Designing an antibody against a Kazal-like domain

Our target is a Kazal-like domain-containing protein from Bacteroidota. The site is mostly loop, with a hydrophobic stretch flanked by a short strand and a helix. Our binder is an antibody Fv, and residues are numbered sequentially along each chain. None of these designs has been made or assayed, so every structure and outcome is a prediction.

Target: MKTKSFIIALFALLMMSFQCEEQNPADEVLADCIDPELIRKDMACLMIYDPVCGCDGKTYGNSCLAGISGVKSFEKGECPK

Starting antibody: VH: EVQLQQSGAELVRPGALVKLSCKASGFDLTTFYIHWVKQRPEQGLELIGWILPLNGKAIYDPKFQDKASITADTSSNTAYLQLSSLTSEDTAVYYCARLGWYQKLYWGQGTTLTVSS VL: DIKMTQSPSSMSASLGESVTITCKASRDADKYVSWYQQKPWKSPKTLIYYADNLEDGVPSRFSGSGSGQDYSLTISSLESDDTATYYCLQVSEDTMTFGSGTKLELK

Structure prediction before any mutation:
């Protein structure tokens, strides 16, 4: 039993090492949320703090900042903590 | 929760260059503007400029255009203020700050810079 | 873009008195004016935001008012702890502007 638990834990560690290559719920949400063709990092946004919560679960300082980051949808306000 | 922790006091000679840091905690610096403010002894508050770390673009008050360089490192969640060709006029406390709800400022604790012969 | 004219530059008042500090914007600031208290060797501390909202933990003897171009901070029933310099700040979409400050001393 300890040998099987050790092997299971080792596989979990290896899977965690490859998680950036594997699909998981967080990666799937980001893929649905971020449209690379919407990214406009060279675009200026106004400096006003009027936060939105992006579909990626991140708070953006304003809707323009979310938009230039490629976020497809957002709700007014900071993300829940 | 939102905190801006600034680097320690600096004592430097005229003509030198200094780089002050402002480490953010409680939020991801990348998608927020970071402002820098100067206050000389017994004087008021002056905006130096600000940066959007996402794209590294900084905007400067004209008075500081040739004095200051504002940068950020999103991987370390840190903004920087570099001051060049230091003179006694640069002796001041330097604050970093971030806007919050209703455009109030969250302030760092300040970094004292003394330029002395 | 917006200029902030703060007055007075300094004042003296007695314990228990009420004082008012004003800031006038060069154009409509849309209530995006905040007030800060600064004591020597300390960073500014928020008192009032959005013209008239009291920051959490700030005593109710501090109050703000104003709209359009005219804004004020009132400190009622002055206490010794209120000796400080006070600043207004206006934030617009493209910059921010501090008032020049009001140094308050108790007689």
């Amino acid at each position: 039993m300890k040998t099987k638990s050790f092997i299971i834990a080792l596989f979990a560690l290896l899977m965690m090492s490859f998680q950036c290559e594997e699909q998981n719920p967080a990666d799937e949400v980001l893929a649905d949320c971020i449209d690379p063709e919407l990214i406009r990092k060279d675009m200026a946004c106004l400096m006003i703090y009027d936060p939105v919560c992006g579909c990626d679960g991140k708070t953006y300082g304003n809707s323009c900042l979310a938009g230039i980051s490629g976020v497809k949808s957002f709700e007014k306000g900071e993300c829940p903590k | 929760e939102v905190q801006l922790q600034q680097s320690g006091a600096e004592l430097v000679r005229p003509g030198a260059l200094v780089k002050l840091s402002c480490k953010a905690s409680g939020f991801d610096l990348t998608t927020f503007y970071i402002h820098w403010v100067k206050q000389r002894p017994e004087q008021g508050l002056e905006l130096i400029g600000w940066i959007l770390p996402l794209n590294g673009k900084a905007i400067y008050d004209p008075k500081f255009q040739d004095k200051a360089s504002i940068t950020a490192d999103t991987s370390s969640n840190t903004a920087y203020l570099q001051l060049s060709s230091l003179t006694s006029e640069d002796t001041a406390v330097y604050y970093c700050a971030r806007l919050g709800w209703y455009q109030k400022l969250y302030w760092g604790q300040g970094t004292t810079l003394t330029v002395s012969s | 873009d917006i200029k902030m004219t703060q007055s007075p530059s300094s004042m003296s008042a007695s314990l228990g008195e009420s004082v008012t500090i004003t800031c006038k914007a060069s154009r409509d600031a849309d209530k995006y004016v905040s007030w800060y208290q600064q004591k020597p060797w300390k960073s500014p501390k928020t008192l009032i935001y959005y013209a008239d909202n009291l920051e959490d933990g700030v005593p109710s003897r501090f109050s703000g008012s104003g709209s359009g171009q005219d804004y004020s901070l009132t400190i009622s029933s002055l206490e010794s702890d209120d000796t400080a310099t006070y600043y207004c700040l206006q934030v617009s979409e493209d910059t921010m502007t501090f008032g020049s400050g009001t140094k308050l001393e108790l007689k």

At the outset, heavy Y33, W50 and L99 and light M96 gather around target M47. Heavy CDR1 lies along the strand, CDR2 reaches the helix, and CDR3 meets target Y49. We compare each variant with the best design so far, the parent sequence. Residues marked heavy or light are the antibody's.

We begin with heavy Y33F, in CDR1, which is predicted to boost binding. The tyrosine hydrogen-bonds to the backbone of target C45 and rests against L46, M47 and L65. Phenylalanine gives up that bond but touches all of these residues. Such greasy surroundings may simply suit a ring without a hydroxyl. This becomes the parent sequence.

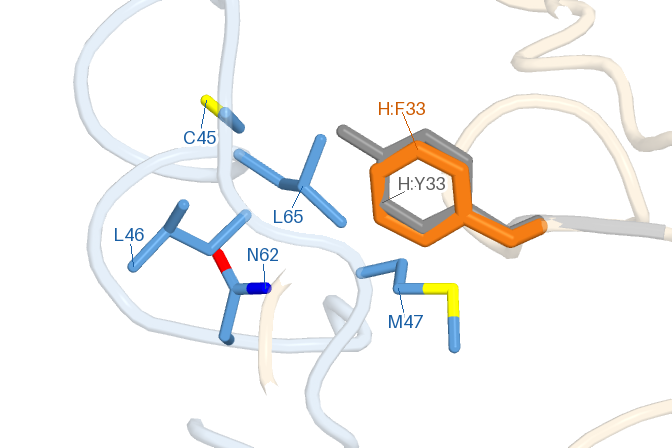
Heavy Y33F, with the old side chain in gray, the new one in orange, and target C45, L46, M47 and L65 in blue. Each close-up shows one of several predicted models, with close polar atoms joined by dashes; some don't hold up in repeat predictions, and the text doesn't count them.

With heavy Q103F, in CDR3, the modelled interface deteriorates sharply. Glutamine lies against target I48 and Y49 and hydrogen-bonds to the Y49 backbone. A phenyl ring cannot make that bond, though this variant yields no reliable bound structure to inspect.

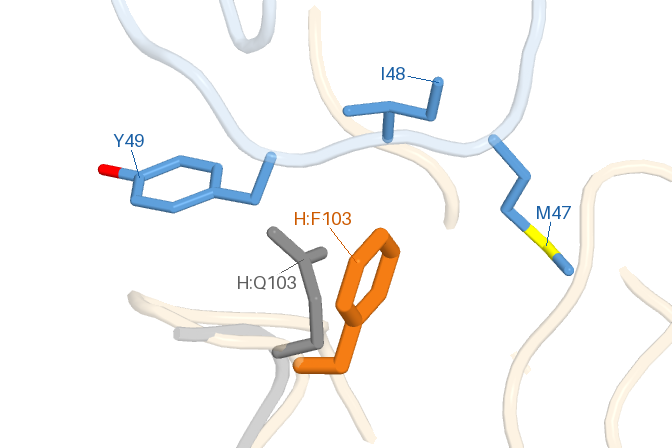
Heavy Q103F beside target M47, I48 and Y49.

Next come heavy T31D and light D30S together, giving a much poorer predicted binder. In heavy CDR1, aspartate keeps threonine's contact with target Y60 and its backbone hydrogen bond to G61, and adds a salt bridge to K58. Light position 30 has no lasting contact before or after. The contacts leave this loss unexplained.

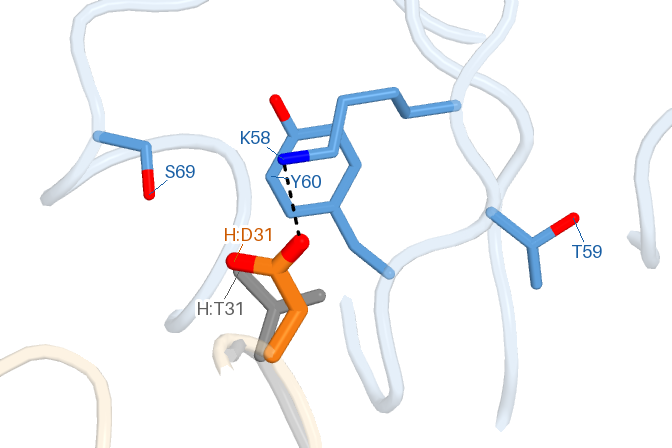
Heavy T31D, from the paired variant, near target K58, T59 and Y60.

Heavy T31D alone is expected to hurt, though less than the pair, which suggests light D30S adds a cost. The salt bridge appears again. Target K58 is already paired with heavy D28, so another carboxylate may not repay the water it sheds. We keep threonine.

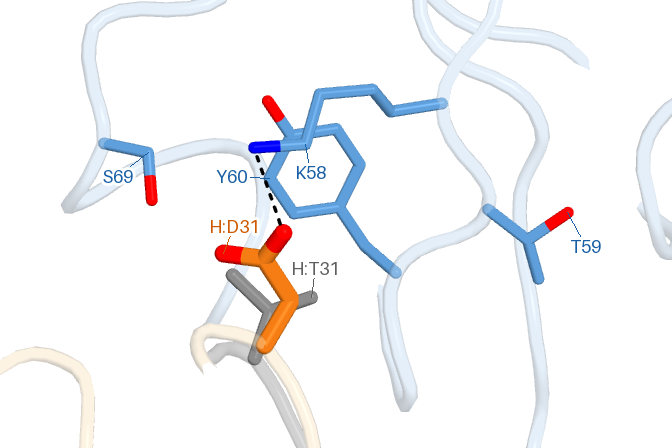
Heavy T31D alone, near target K58, T59 and Y60.

Heavy R98W, at the base of CDR3, is predicted to diminish binding. Arginine only grazes target Y49, whereas tryptophan settles against it. But heavy F32 trades target T59 for M47 and I48, and heavy F33 loses C45 and L46. The bulky ring seems to disturb neighboring CDR1.

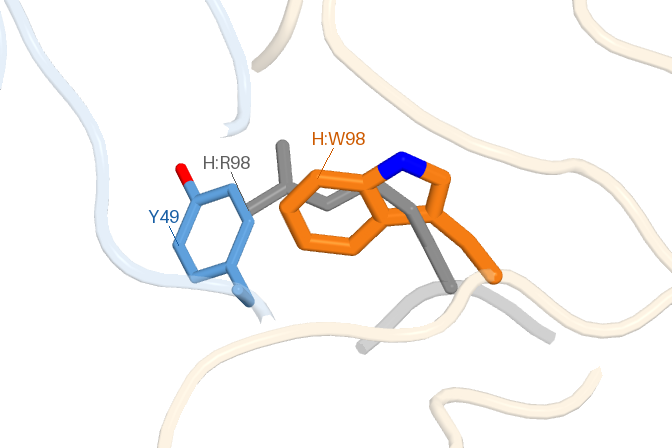
Heavy R98W next to target Y49.

In CDR2, heavy L54F is expected to make a stronger binder. Leucine touches target K41 and I68. Phenylalanine keeps both, reaches S69, and brings a backbone hydrogen bond with K41. A broad, flat ring plausibly covers this patch between loop and helix more fully. We carry it forward.

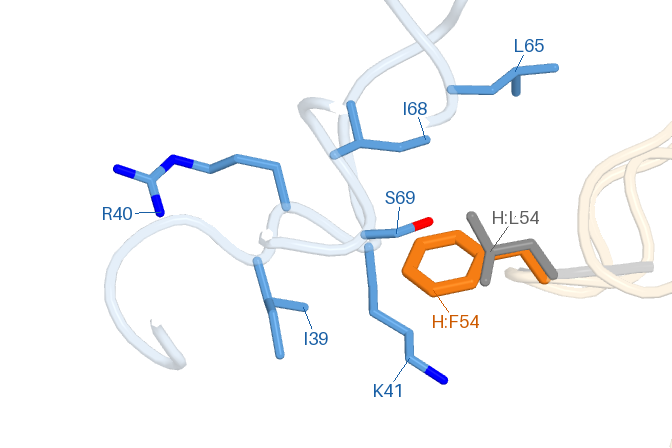
Heavy L54F with target K41, I68 and S69.

Light E93Q, in CDR3, leaves predicted binding about where it was. Either residue lies against target L46 and I48 and makes a backbone-to-backbone hydrogen bond with M47. None of that requires a charge. The parent sequence stays.

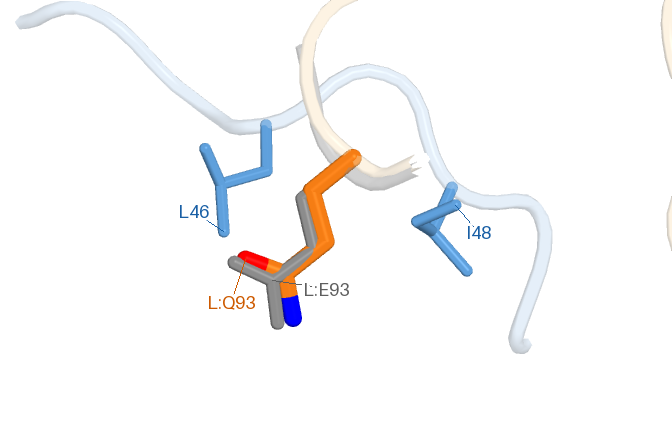
Light E93Q beside target L46 and I48.

Combining heavy F32Y with heavy F54L gives a poorer predicted binder. Tyrosine in CDR1 holds target Y49 and G61 but loses T59, while leucine gives back the S69 contact and the K41 hydrogen bond. Undoing the earlier gain could account for the result, so we cannot judge the tyrosine separately.

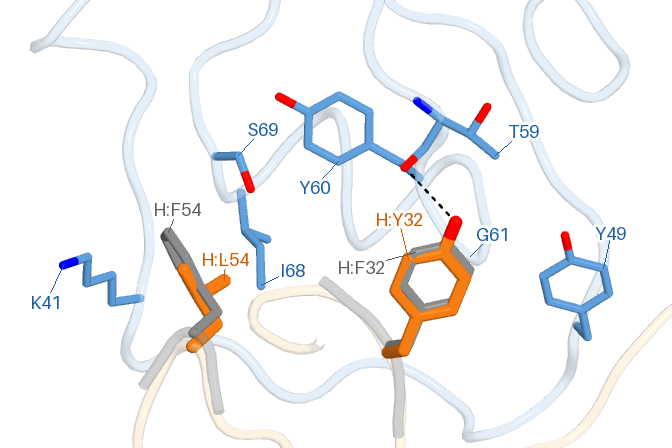
Heavy F32Y and F54L with target K41, Y49, T59, G61, I68 and S69.

Heavy F54D is expected to hurt a great deal. The ring's contacts with target K41 and I68 vanish, and aspartate merely brushes S69. Heavy N55 also loses its side-on contact with K41, and heavy D28 its salt bridge, although heavy T31 gains a bond to the target T59 backbone. Even with a lysine nearby, this patch appears to prefer nonpolar cover.

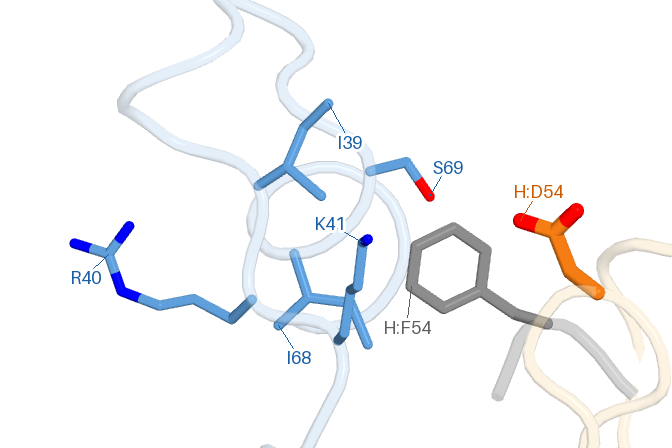
Heavy F54D near target K41, I68 and S69.

Back in CDR3, heavy L99W is predicted to diminish binding severely. Leucine makes only glancing contact with target M47 and Y49, and with tryptophan no dependable complex emerges. Perhaps there is less room here than that faint contact suggests.

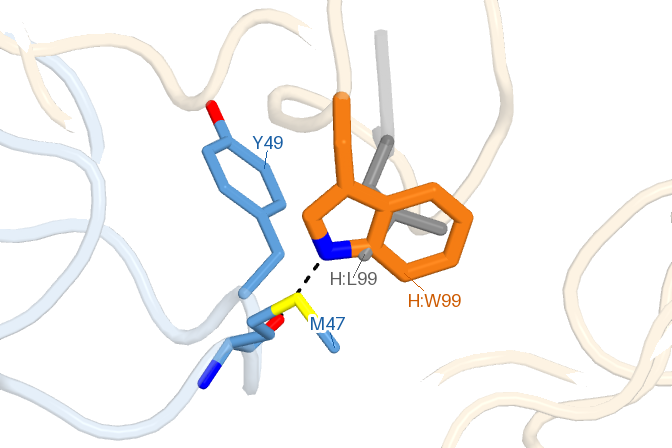
Heavy L99W beside target M47 and Y49.

With heavy L99H, the modelled interface deteriorates. Histidine engages target M47 and Y49 more closely than leucine and hydrogen-bonds to the M47 backbone. Elsewhere, however, heavy T31 loses its backbone bond to target G61, and light M96 lets go of M47. The local gain apparently costs the wider fit.

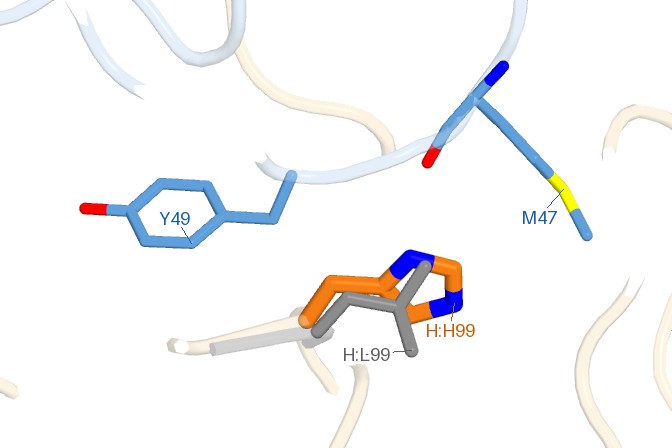
Heavy L99H against target M47 and Y49.

Heavy F54W is expected to be a weaker binder. Tryptophan retains target K41, I68 and S69 and spreads onto I39 and R40, but the backbone bond with K41 goes, as does light E93's contact with target I48. The larger ring may shift how the whole antibody sits.

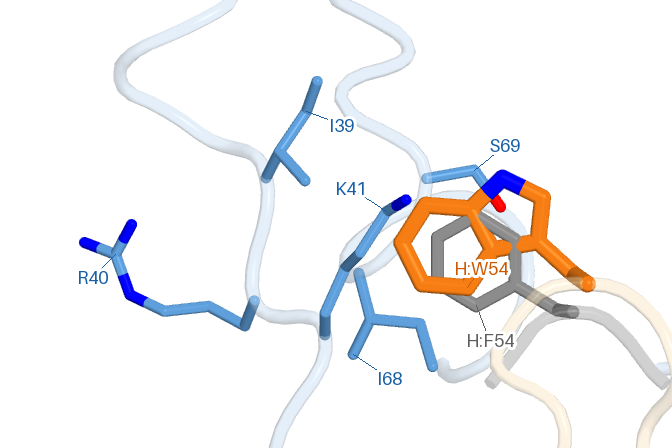
Heavy F54W among target I39, R40, K41, I68 and S69.

Heavy L99T makes a far poorer predicted binder. Like leucine, threonine just skims target M47 and Y49, yet the heavy T31 bond to G61 and the light M96 contact with M47 are both lost. So bulk cannot be the only issue at this position.

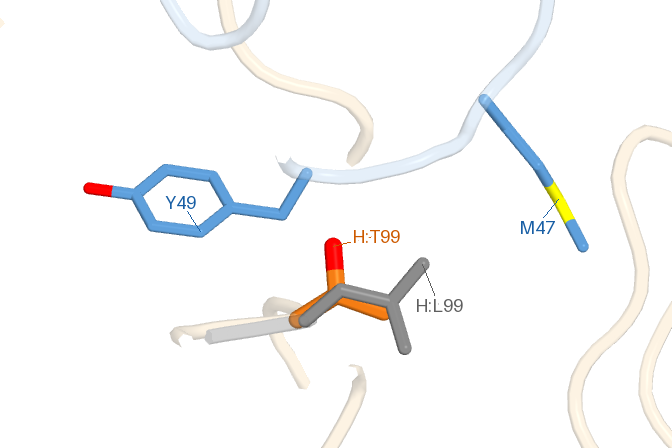
Heavy L99T near target M47 and Y49.

Heavy W101L, further along CDR3, has little effect on predicted binding. Leucine touches target Y49, P51 and E78 as tryptophan does, without the hydrogen bond to E78. That suggests nonpolar contact matters more here than the bond. The parent sequence keeps its tryptophan.

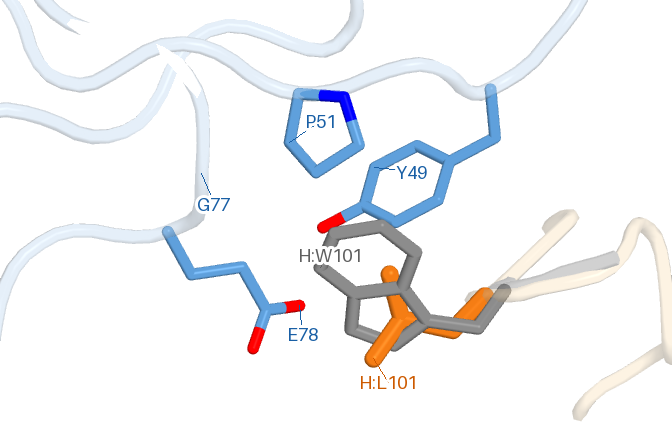
Heavy W101L with target Y49, P51 and E78.

Heavy L99F is predicted to diminish binding. The ring presses on target M47 where leucine only grazes it, but once again heavy T31 loses its bond to G61 and light M96 loses M47. Since aromatic and small polar replacements both fare worse, leucine's particular shape probably helps seat the surrounding loops.

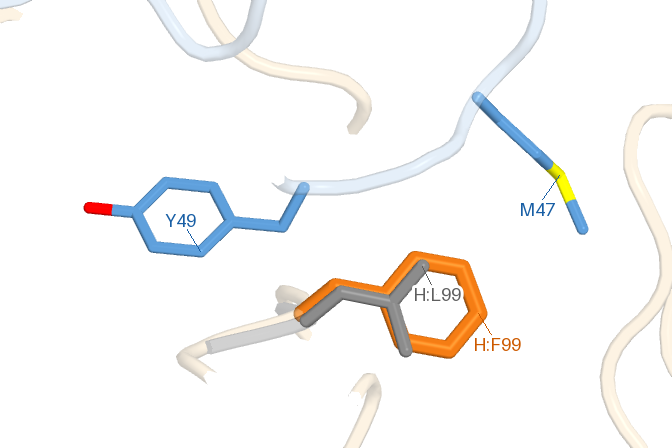
Heavy L99F beside target M47 and Y49.

Heavy Q103Y is expected to be a much weaker binder. Tyrosine keeps target I48 and finds a hydrogen bond to the M47 backbone, but abandons Y49, backbone bond included. Heavy T31 also loses its bond to G61. Both rings tried here suggest that the slender, flexible amide fits better.

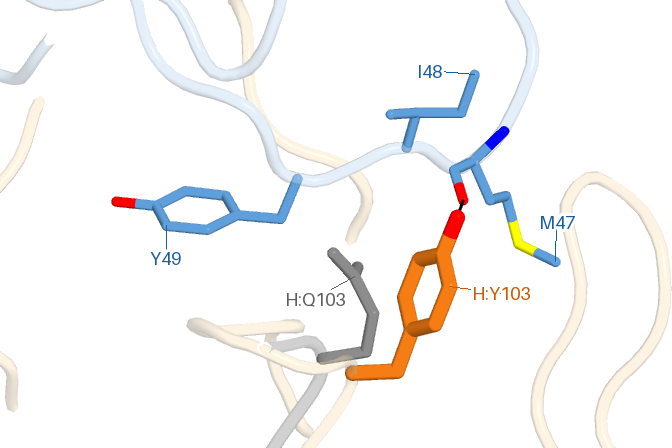
Heavy Q103Y with target M47, I48 and Y49.

With heavy F32I and light S92H together, the modelled interface improves. In heavy CDR1, isoleucine keeps target Y49 but releases T59 and G61, while neighboring heavy T31 gains contact with K58 and a bond to the T59 backbone. In light CDR3, serine's faint touch on target M47 and I48 disappears with histidine. Light E93 loses its hold on L46, M47 and I48, and light D94 takes up L46. The gain may come from both loops resettling, but we cannot credit either change alone. Both enter the parent sequence.

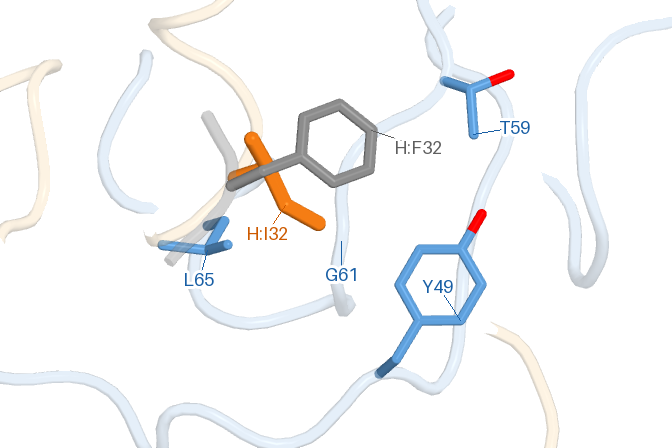
Heavy F32I, from the paired variant, near target Y49, T59 and G61.

Light D94N, in CDR3, is predicted to leave binding essentially unchanged. Aspartate and asparagine each lie against target L46 and hydrogen-bond to the M47 backbone, so the charge again seems dispensable. We keep aspartate.

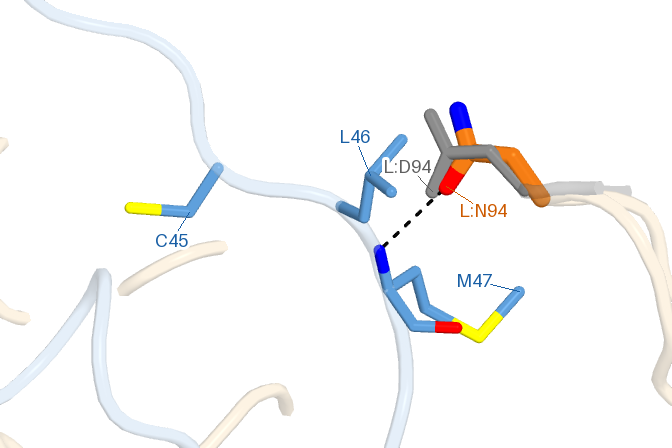
Light D94N beside target C45, L46 and M47.

The best design therefore carries heavy F32I, Y33F and L54F, plus light S92H. It is a far better predicted binder than our starting antibody, and its interface is modelled with confidence.

Final antibody: VH: EVQLQQSGAELVRPGALVKLSCKASGFDLTTIFIHWVKQRPEQGLELIGWILPFNGKAIYDPKFQDKASITADTSSNTAYLQLSSLTSEDTAVYYCARLGWYQKLYWGQGTTLTVSS VL: DIKMTQSPSSMSASLGESVTITCKASRDADKYVSWYQQKPWKSPKTLIYYADNLEDGVPSRFSGSGSGQDYSLTISSLESDDTATYYCLQVHEDTMTFGSGTKLELK

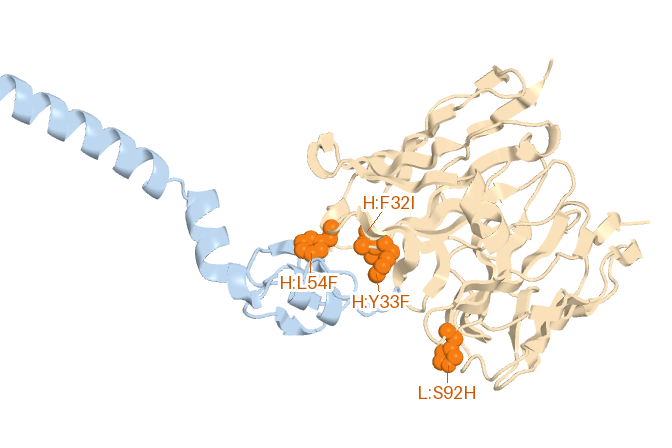
The final complex, with the target in pale blue, the antibody in pale orange, and side chains that differ from the start as orange spheres.

So what does this target want? The predictions favor a close, largely nonpolar fit around its M47, supplied by heavy F33, H35, W50 and L99 and light M96, with phenylalanine preferred to tyrosine at heavy 33 and leucine retained at heavy 99. They favor phenylalanine at heavy 54, over target K41, I68 and S69, and glutamine at heavy 103, bonding to the target Y49 backbone. Along the strand, they favor threonine at heavy 31, with heavy D28 pairing with target K58. Heavy I32 is supported only in company with light H92. Heavy 101 accepts tryptophan or leucine, and light 93 and 94 accept an acid or its amide.

The predictions argue against acids at heavy 31 and 54, tryptophan at heavy 54 and 98, rings at heavy 99 and 103, and threonine at heavy 99. Above all, they caution against judging a change by the contacts it adds without checking what the rest of the interface gives up.